Designing a minibinder for a Francisella LysR regulator

How can a small protein cover a mostly helical surface where oily side chains lie among lysines and arginines? Nonpolar groups gain from being shielded from water, while charged groups are costly to bury without a partner. That is the problem posed by this site on a LysR family transcriptional regulator from Francisella.

Target sequence: MSQTFEKVVDKNVIEGTRYFISLVDLGSYTAVKNYYSVEISTVRNKLELLESYLGVKLTTPSRNKIDITDDGKKYYLSCNKARLYSQCLY

Starting binder, 89 residues: MSEVEKELEKIANLAEKFLKEGDKEDFIFVVLLGGHKILALLTEKNGKSAGFELAEKFVKIALEIMKEEKSPEKIAKKIKEKIKKELGI

Folding the sequences together gives this model.
Amino acid sequence: MSQTFEKVVDKNVIEGTRYFISLVDLGSYTAVKNYYSVEISTVRNKLELLESYLGVKLTTPSRNKIDITDDGKKYYLSCNKARLYSQCLY
Amino acid sequence: MSEVEKELEKIANLAEKFLKEGDKEDFIFVVLLGGHKILALLTEKNGKSAGFELAEKFVKIALEIMKEEKSPEKIAKKIKEKIKKELGI
């Protein structure tokens, strides 16, 4: 993996945001992989790119469920507010 | 050029690209993500939870510009100018 590319905003970091939102909404990596028709490793890798870019952890490992950090909850709310604002402007 | 200004330039360029491609949701997310990154570069106080409200403000600024401006190039330029003014840089 190239270390320099993990800190640059690009389409992969944007996809990581979509995967993160869906992970919160759907509640499992399996649901996200099925929704996007990708591998679980792709979901995990793009979430890691997002976390590296932002400099924060959004999730933590859990036995049966995704644990969302406090920063993750705040980021999730921020994303949904931004999407809501964009719907108002059309 | 500072790290903040360099990152803002990257954010503006990618935002312009997404607008040209018609990817409005990607455009919104790059402005939001970029806002978080810029706040993280400025201070620890604004780089985590405290920065979410300001990053949302950058999205609102971008959307207000889009009400009056249709050119992706001009939108990206105005976003960069307004964010620099908001941050005092």

All structures and outcomes here are inferred from computer predictions rather than measured. Substitutions are always in the binder, and each variant is compared with the parent sequence, meaning the best design so far.

1. If the parent sequence acquires F29H, which way does binding move? Downward, by prediction. Binder Phe29, on helix 2, lies against target Ile14, Thr17, Ile21, Cys79 and Arg83. Histidine keeps only Ile14 and Thr17, suggesting that its smaller, more polar ring fills this pocket less well.

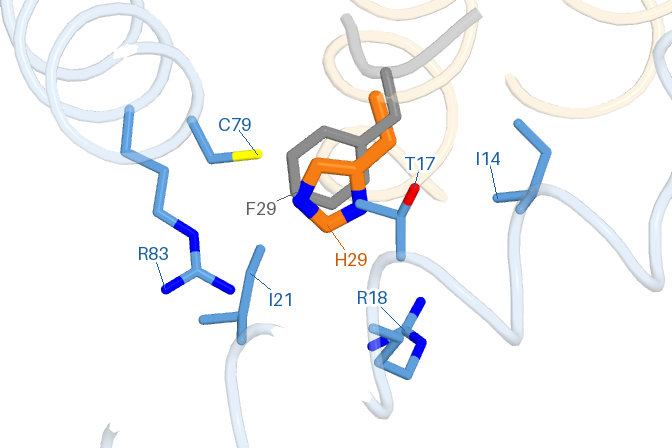
F29H, with the old side chain gray, the new one orange, and target Ile14, Ile21, Cys79 and Arg83 among the residues in blue. Throughout, dashed lines are the polar contacts of just the one model drawn; the text goes by what most predictions agree on, which may be fewer bonds.

2. Does K10A leave binding increased, decreased or unchanged? Essentially unchanged in the prediction. On helix 1, the lysine only grazes target Val8, whereas alanine settles against it. Contacts elsewhere are both gained and lost, perhaps cancelling out, and the parent sequence stays.

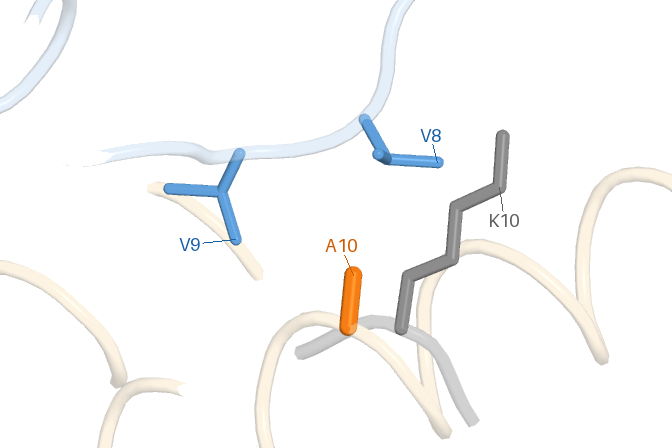
K10A beside target Val8 and Val9.

3. With E7V, I11V, L14S and L33F, is the complex more or less stable? Far less stable, as modelled. Binder helix 1 loses the hydrogen bond from Glu7 to target Tyr53 and the packing of Leu14 against target Val9 and Asp10, while position 11 stays marginal. On helix 2, Phe33 reaches target Leu50 but gives up Ile14 and Tyr75. A loosened helix 1 may contribute, though no substitution is isolated.

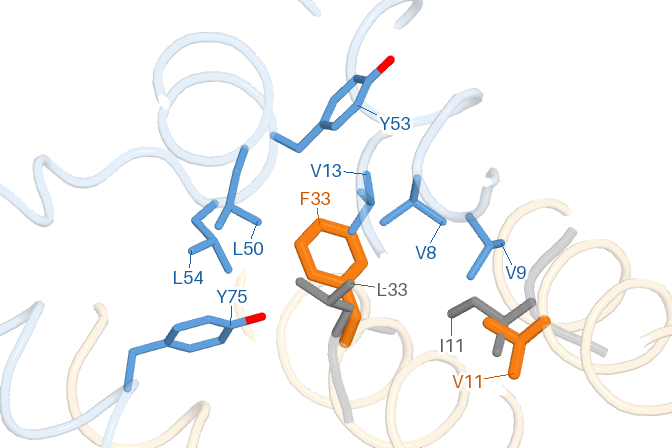
L33F and I11V near target Val9, Val13, Leu50 and Tyr53.

4. Where does binding go with D26W, F52M, E64I and K67Y? Sharply downward, the prediction says, with no reliable placement of the binder. In the parent sequence, Asp26 pairs with target Arg18. On helix 3, Phe52 meets target Lys74 and Tyr75, Lys67 meets target Leu89, and Glu64 has no steady partner. Trading a salt bridge for a bulky ring is one plausible cost.

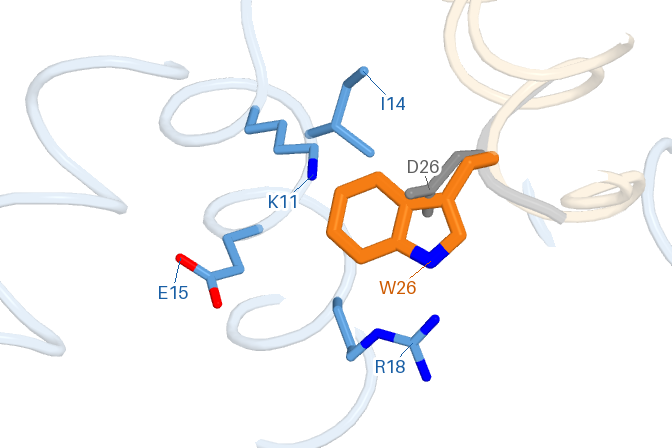
D26W near target Lys11, Ile14, Glu15 and Arg18.

5. Do E7I, F29N, L32Q and K37F increase binding, decrease it or leave it alone? Predicted binding decreases greatly, and the arrangement of the complex becomes uncertain. Polar amides replace binder Phe29 and Leu32, which cover the patch around target Cys79. Nonpolar groups replace binder Glu7 and Lys37, which hydrogen bond to target Tyr53. Either mismatch could matter.

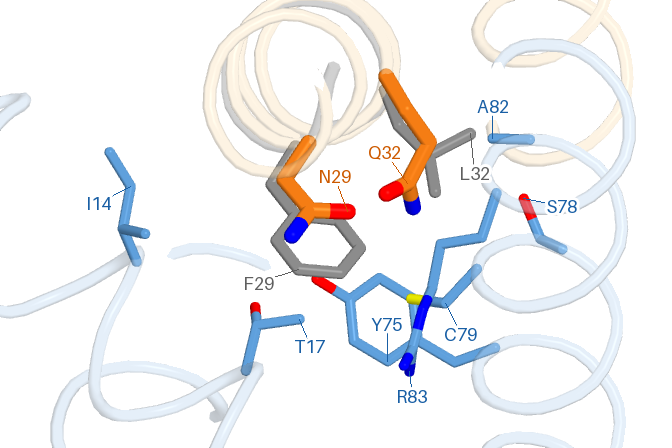
F29N and L32Q near target Ile14, Ser78, Cys79 and Arg83.

6. If E25I goes into the binder, does the complex gain or lose stability? It is predicted to lose a great deal. Glu25, on helix 2, forms salt bridges with target Arg18 and Arg83, and isoleucine can offset neither charge. No dependable bound structure emerges, which suggests that this acid helps anchor the binder.

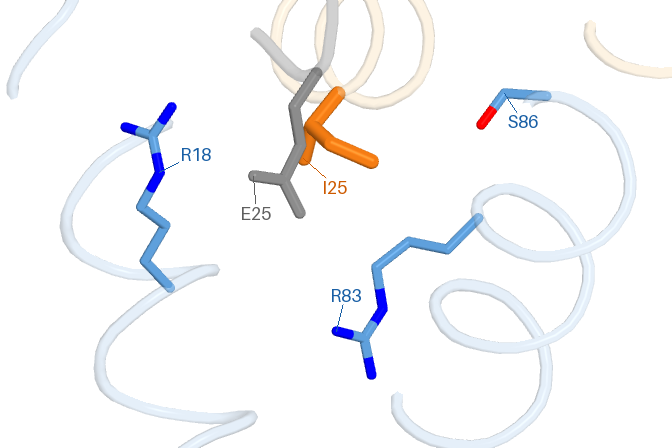
E25I near target Arg18, Arg83 and Ser86.

7. Suppose the parent sequence takes on I28L: does binding rise or fall? It is expected to rise. Leucine keeps this helix 2 position's contacts with target Ala82 and Ser86 and adds Tyr85, while binder Lys24 comes against target Leu89. Branching farther from the backbone seems to suit this surface. I28L is carried forward.

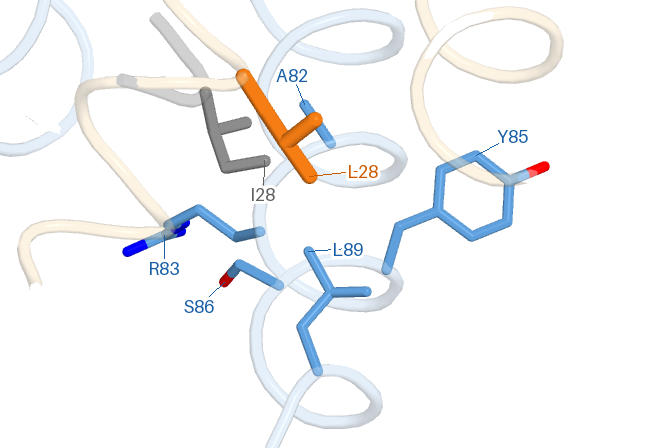
I28L beside target Ala82, Tyr85 and Ser86.

8. How should the effect of L32V, L33Q and K60Q be classed? As a decrease in predicted binding. On helix 2, the shorter Val32 loses target Cys79, and Gln33 trades target Tyr53 and Leu54 for Ile14 and a hydrogen bond to Thr17. On helix 3, Gln60 hydrogen bonds to target Tyr85. The new polar contacts apparently do not repay the lost packing.

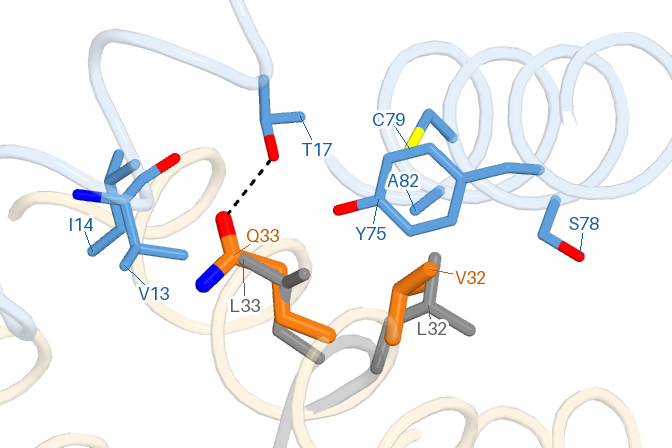
L33Q and L32V near target Val13, Thr17, Ser78 and Cys79.

9. Is a complex carrying K37M, F52D and L63M more or less stable? Less stable, as computed. Binder Met37 still touches target Tyr53 but lacks lysine's hydrogen bond to its backbone. Binder Asp52 keeps target Lys74 and sheds Leu54, Asp71 and Tyr75, while Met63 retains leucine's partners. The missing bond and an acid near nonpolar surface are both possible causes.

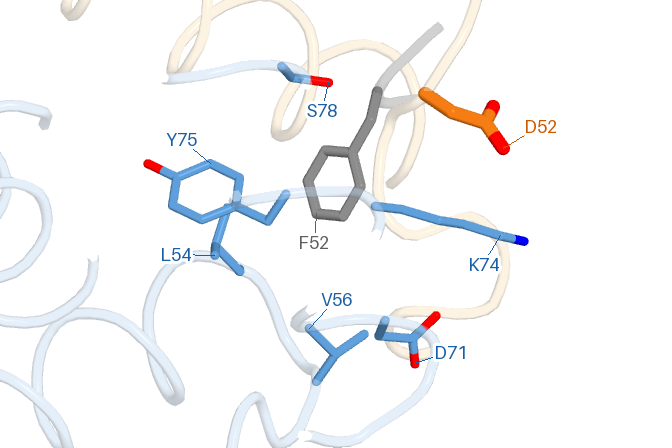
F52D near target Leu54, Asp71, Lys74 and Tyr75.

10. In which direction do K10A, F18Y, K24Y and K48I move binding? Upward, by prediction. On helix 3, Lys48 only brushes target Val56, but isoleucine nestles against Val56, Asp71, Lys74 and Tyr75, and its backbone hydrogen bonds to Asp71. Binder Tyr24 adds target Tyr90 to Leu89, while binder Tyr18 stays on target Ile14 and Ala10 meets target Val8. Broader packing probably helps, though the credit cannot be divided. All four join the parent sequence.

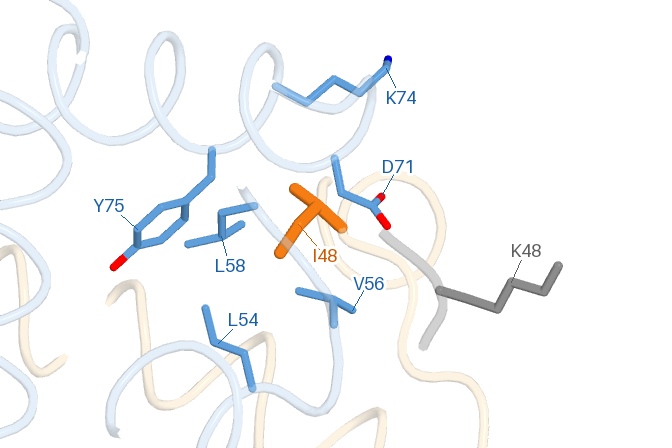
K48I near target Val56, Asp71, Lys74 and Tyr75, with the old binder laid onto the new pose.

11. Is binding raised, lowered or unchanged by K6M, L28M, L32F and M66V? Lowered, in the prediction. On helix 2, Met28 loses target Tyr85, and Phe32 exchanges target Cys79 for Ala82. Binder Met6 remains peripheral and Val66 keeps target Leu89. The helix 2 replacements are still hydrophobic, so shape may be what matters.

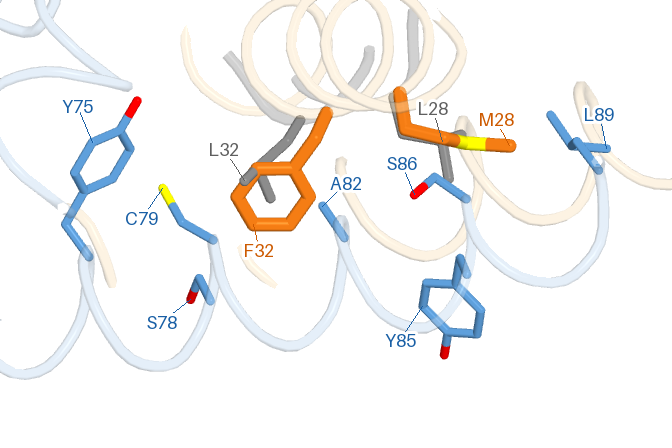
L28M and L32F near target Cys79, Ala82, Tyr85 and Leu89.

12. What do E3K, K37L, S49D and L63A do to the stability of the complex? They are predicted to reduce it. Binder Leu37 reaches target Lys7 but forfeits the hydrogen bond to the Tyr53 backbone, and binder Ala63 falls short of target Leu89. Position 3 hardly engages either way. These losses may outweigh a new salt bridge from binder Asp49 to target Lys74.

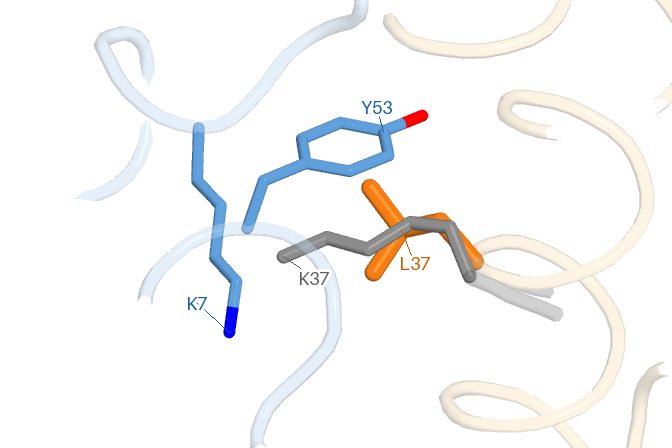
K37L beside target Lys7 and Tyr53.

13. If the parent sequence acquires K6I, H36Y and K60A, where does binding head? Upward, as modelled. On helix 2, His36 rests on target Leu54; the longer tyrosine also reaches Tyr75 and hydrogen bonds to Ser78. Binder Ile6 only skims target Val8, and Ala60 has no steady partner. The contacts point toward Tyr36, but it is not tested alone. All three are kept.

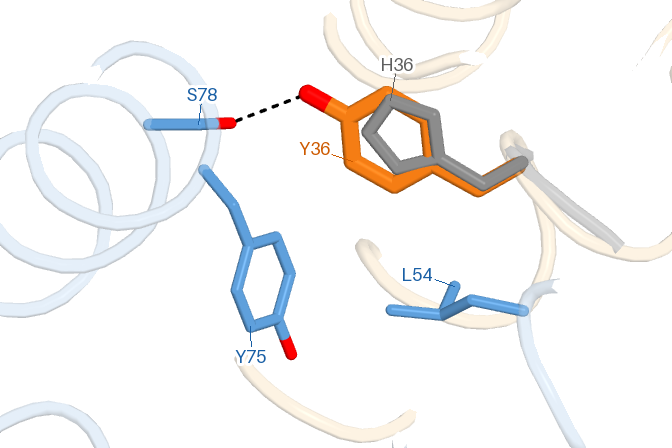
H36Y beside target Leu54, Tyr75 and Ser78.

14. Does binding increase, decrease or hold with E7R, D26K, Y36L and F52W? The computed result is a large decrease. Binder Arg7 loses glutamate's hydrogen bonds to target Val9 and Tyr53, and Lys26 puts a positive charge beside target Arg18 in place of a salt bridge. Binder Leu36 loses target Leu54 and Ser78. Although Trp52 gains target Lys74 and Tyr75, repulsion and lost bonds plausibly dominate.

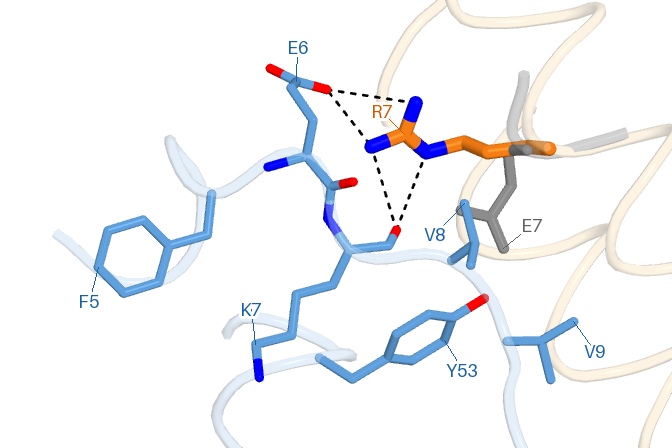
E7R near target Lys7, Val8, Val9 and Tyr53.

15. Does F52L make the complex more or less stable? About equally stable, by prediction. In the current parent sequence this helix 3 phenylalanine merely grazes target Ser78, and leucine does the same. The ring seems dispensable at this stage, but the substitution is not adopted.

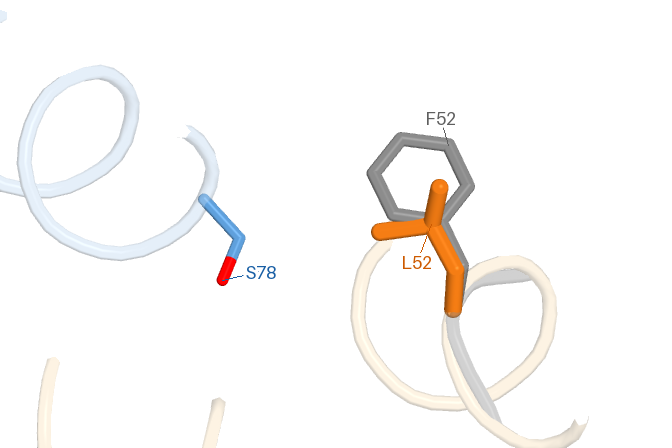
F52L beside target Ser78.

16. Which way does binding shift with E7V, F52L and I83V? Downward, in the prediction. Binder Val7 keeps target Val8, but its side chain cannot hydrogen bond to Val9 or Tyr53. Binder Leu52 now meets target Lys74, Tyr75 and Ser78, while position 83, on binder helix 4, has no steady target contact. Since F52L alone is neutral, suspicion falls on E7V, though I83V could affect the binder's own fold.

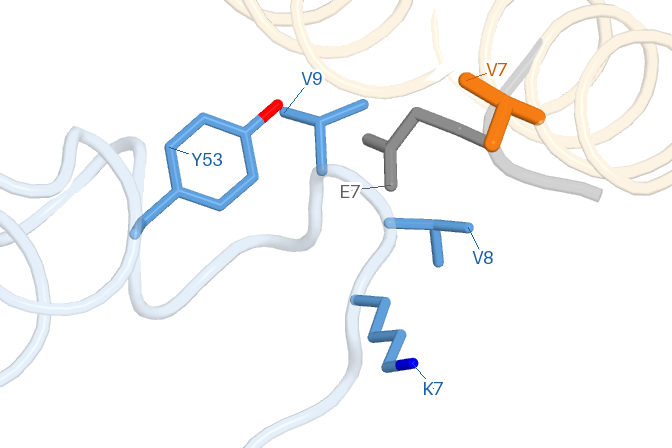
E7V near target Val8, Val9 and Tyr53.

17. Is binding stronger, weaker or the same with Y24K, F27A, L63S and K77E? Weaker, as computed. Binder Ala27 on helix 2 and Ser63 on helix 3 both lose target Leu89, as does the binder's unchanged Leu28. Lys24 retains target Leu89 and Tyr90, and binder position 77 stays out of the interface. Uncovering the target's nonpolar Leu89 is a likely cost.

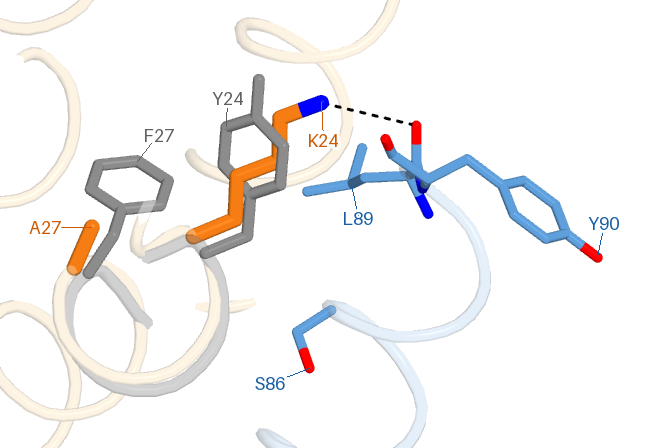
Y24K and F27A near target Ser86, Leu89 and Tyr90.

The best design is variant 13, which carries K6I, K10A, F18Y, K24Y, I28L, H36Y, K48I and K60A. It is predicted to bind far better than the start, with a confidently modelled interface.

Final sequence: MSEVEIELEAIANLAEKYLKEGDYEDFLFVVLLGGYKILALLTEKNGISAGFELAEKFVAIALEIMKEEKSPEKIAKKIKEKIKKELGI

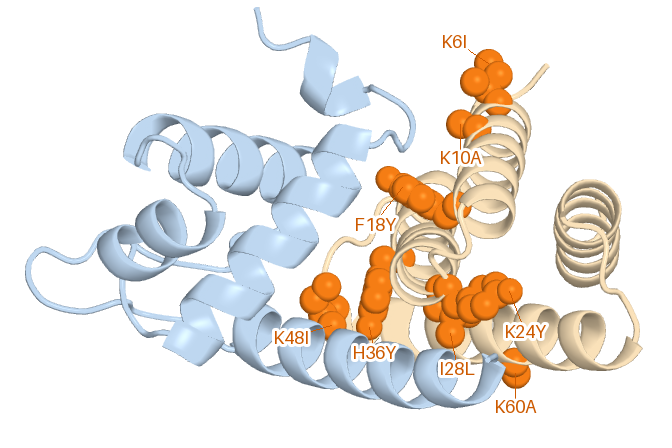
The final complex, with the target pale blue, the binder pale orange and side chains that differ from the start as orange spheres.

What does this target want from a binder? The predictions favor a closely fitted nonpolar face on helix 2, bordered by specific polar partners. Single substitutions give the clearest evidence: an acid at binder position 25 for target Arg18 and Arg83, phenylalanine at 29 for the pocket by target Ile21 and Cys79, and leucine at 28 against target Tyr85.

Combined substitutions suggest, less directly, keeping the binder's Leu32 and Leu33 for central packing, Asp26 opposite target Arg18, and Glu7 and Lys37 for hydrogen bonds to target Tyr53. They also favor binder Tyr36 and Ile48 around target Tyr75, and binder Phe27 and Leu63 over target Leu89. The predictions argue against removing or reversing those acids, making the central face polar, shrinking the side chains around target Leu89, or assuming that one hydrophobic shape serves as well as another.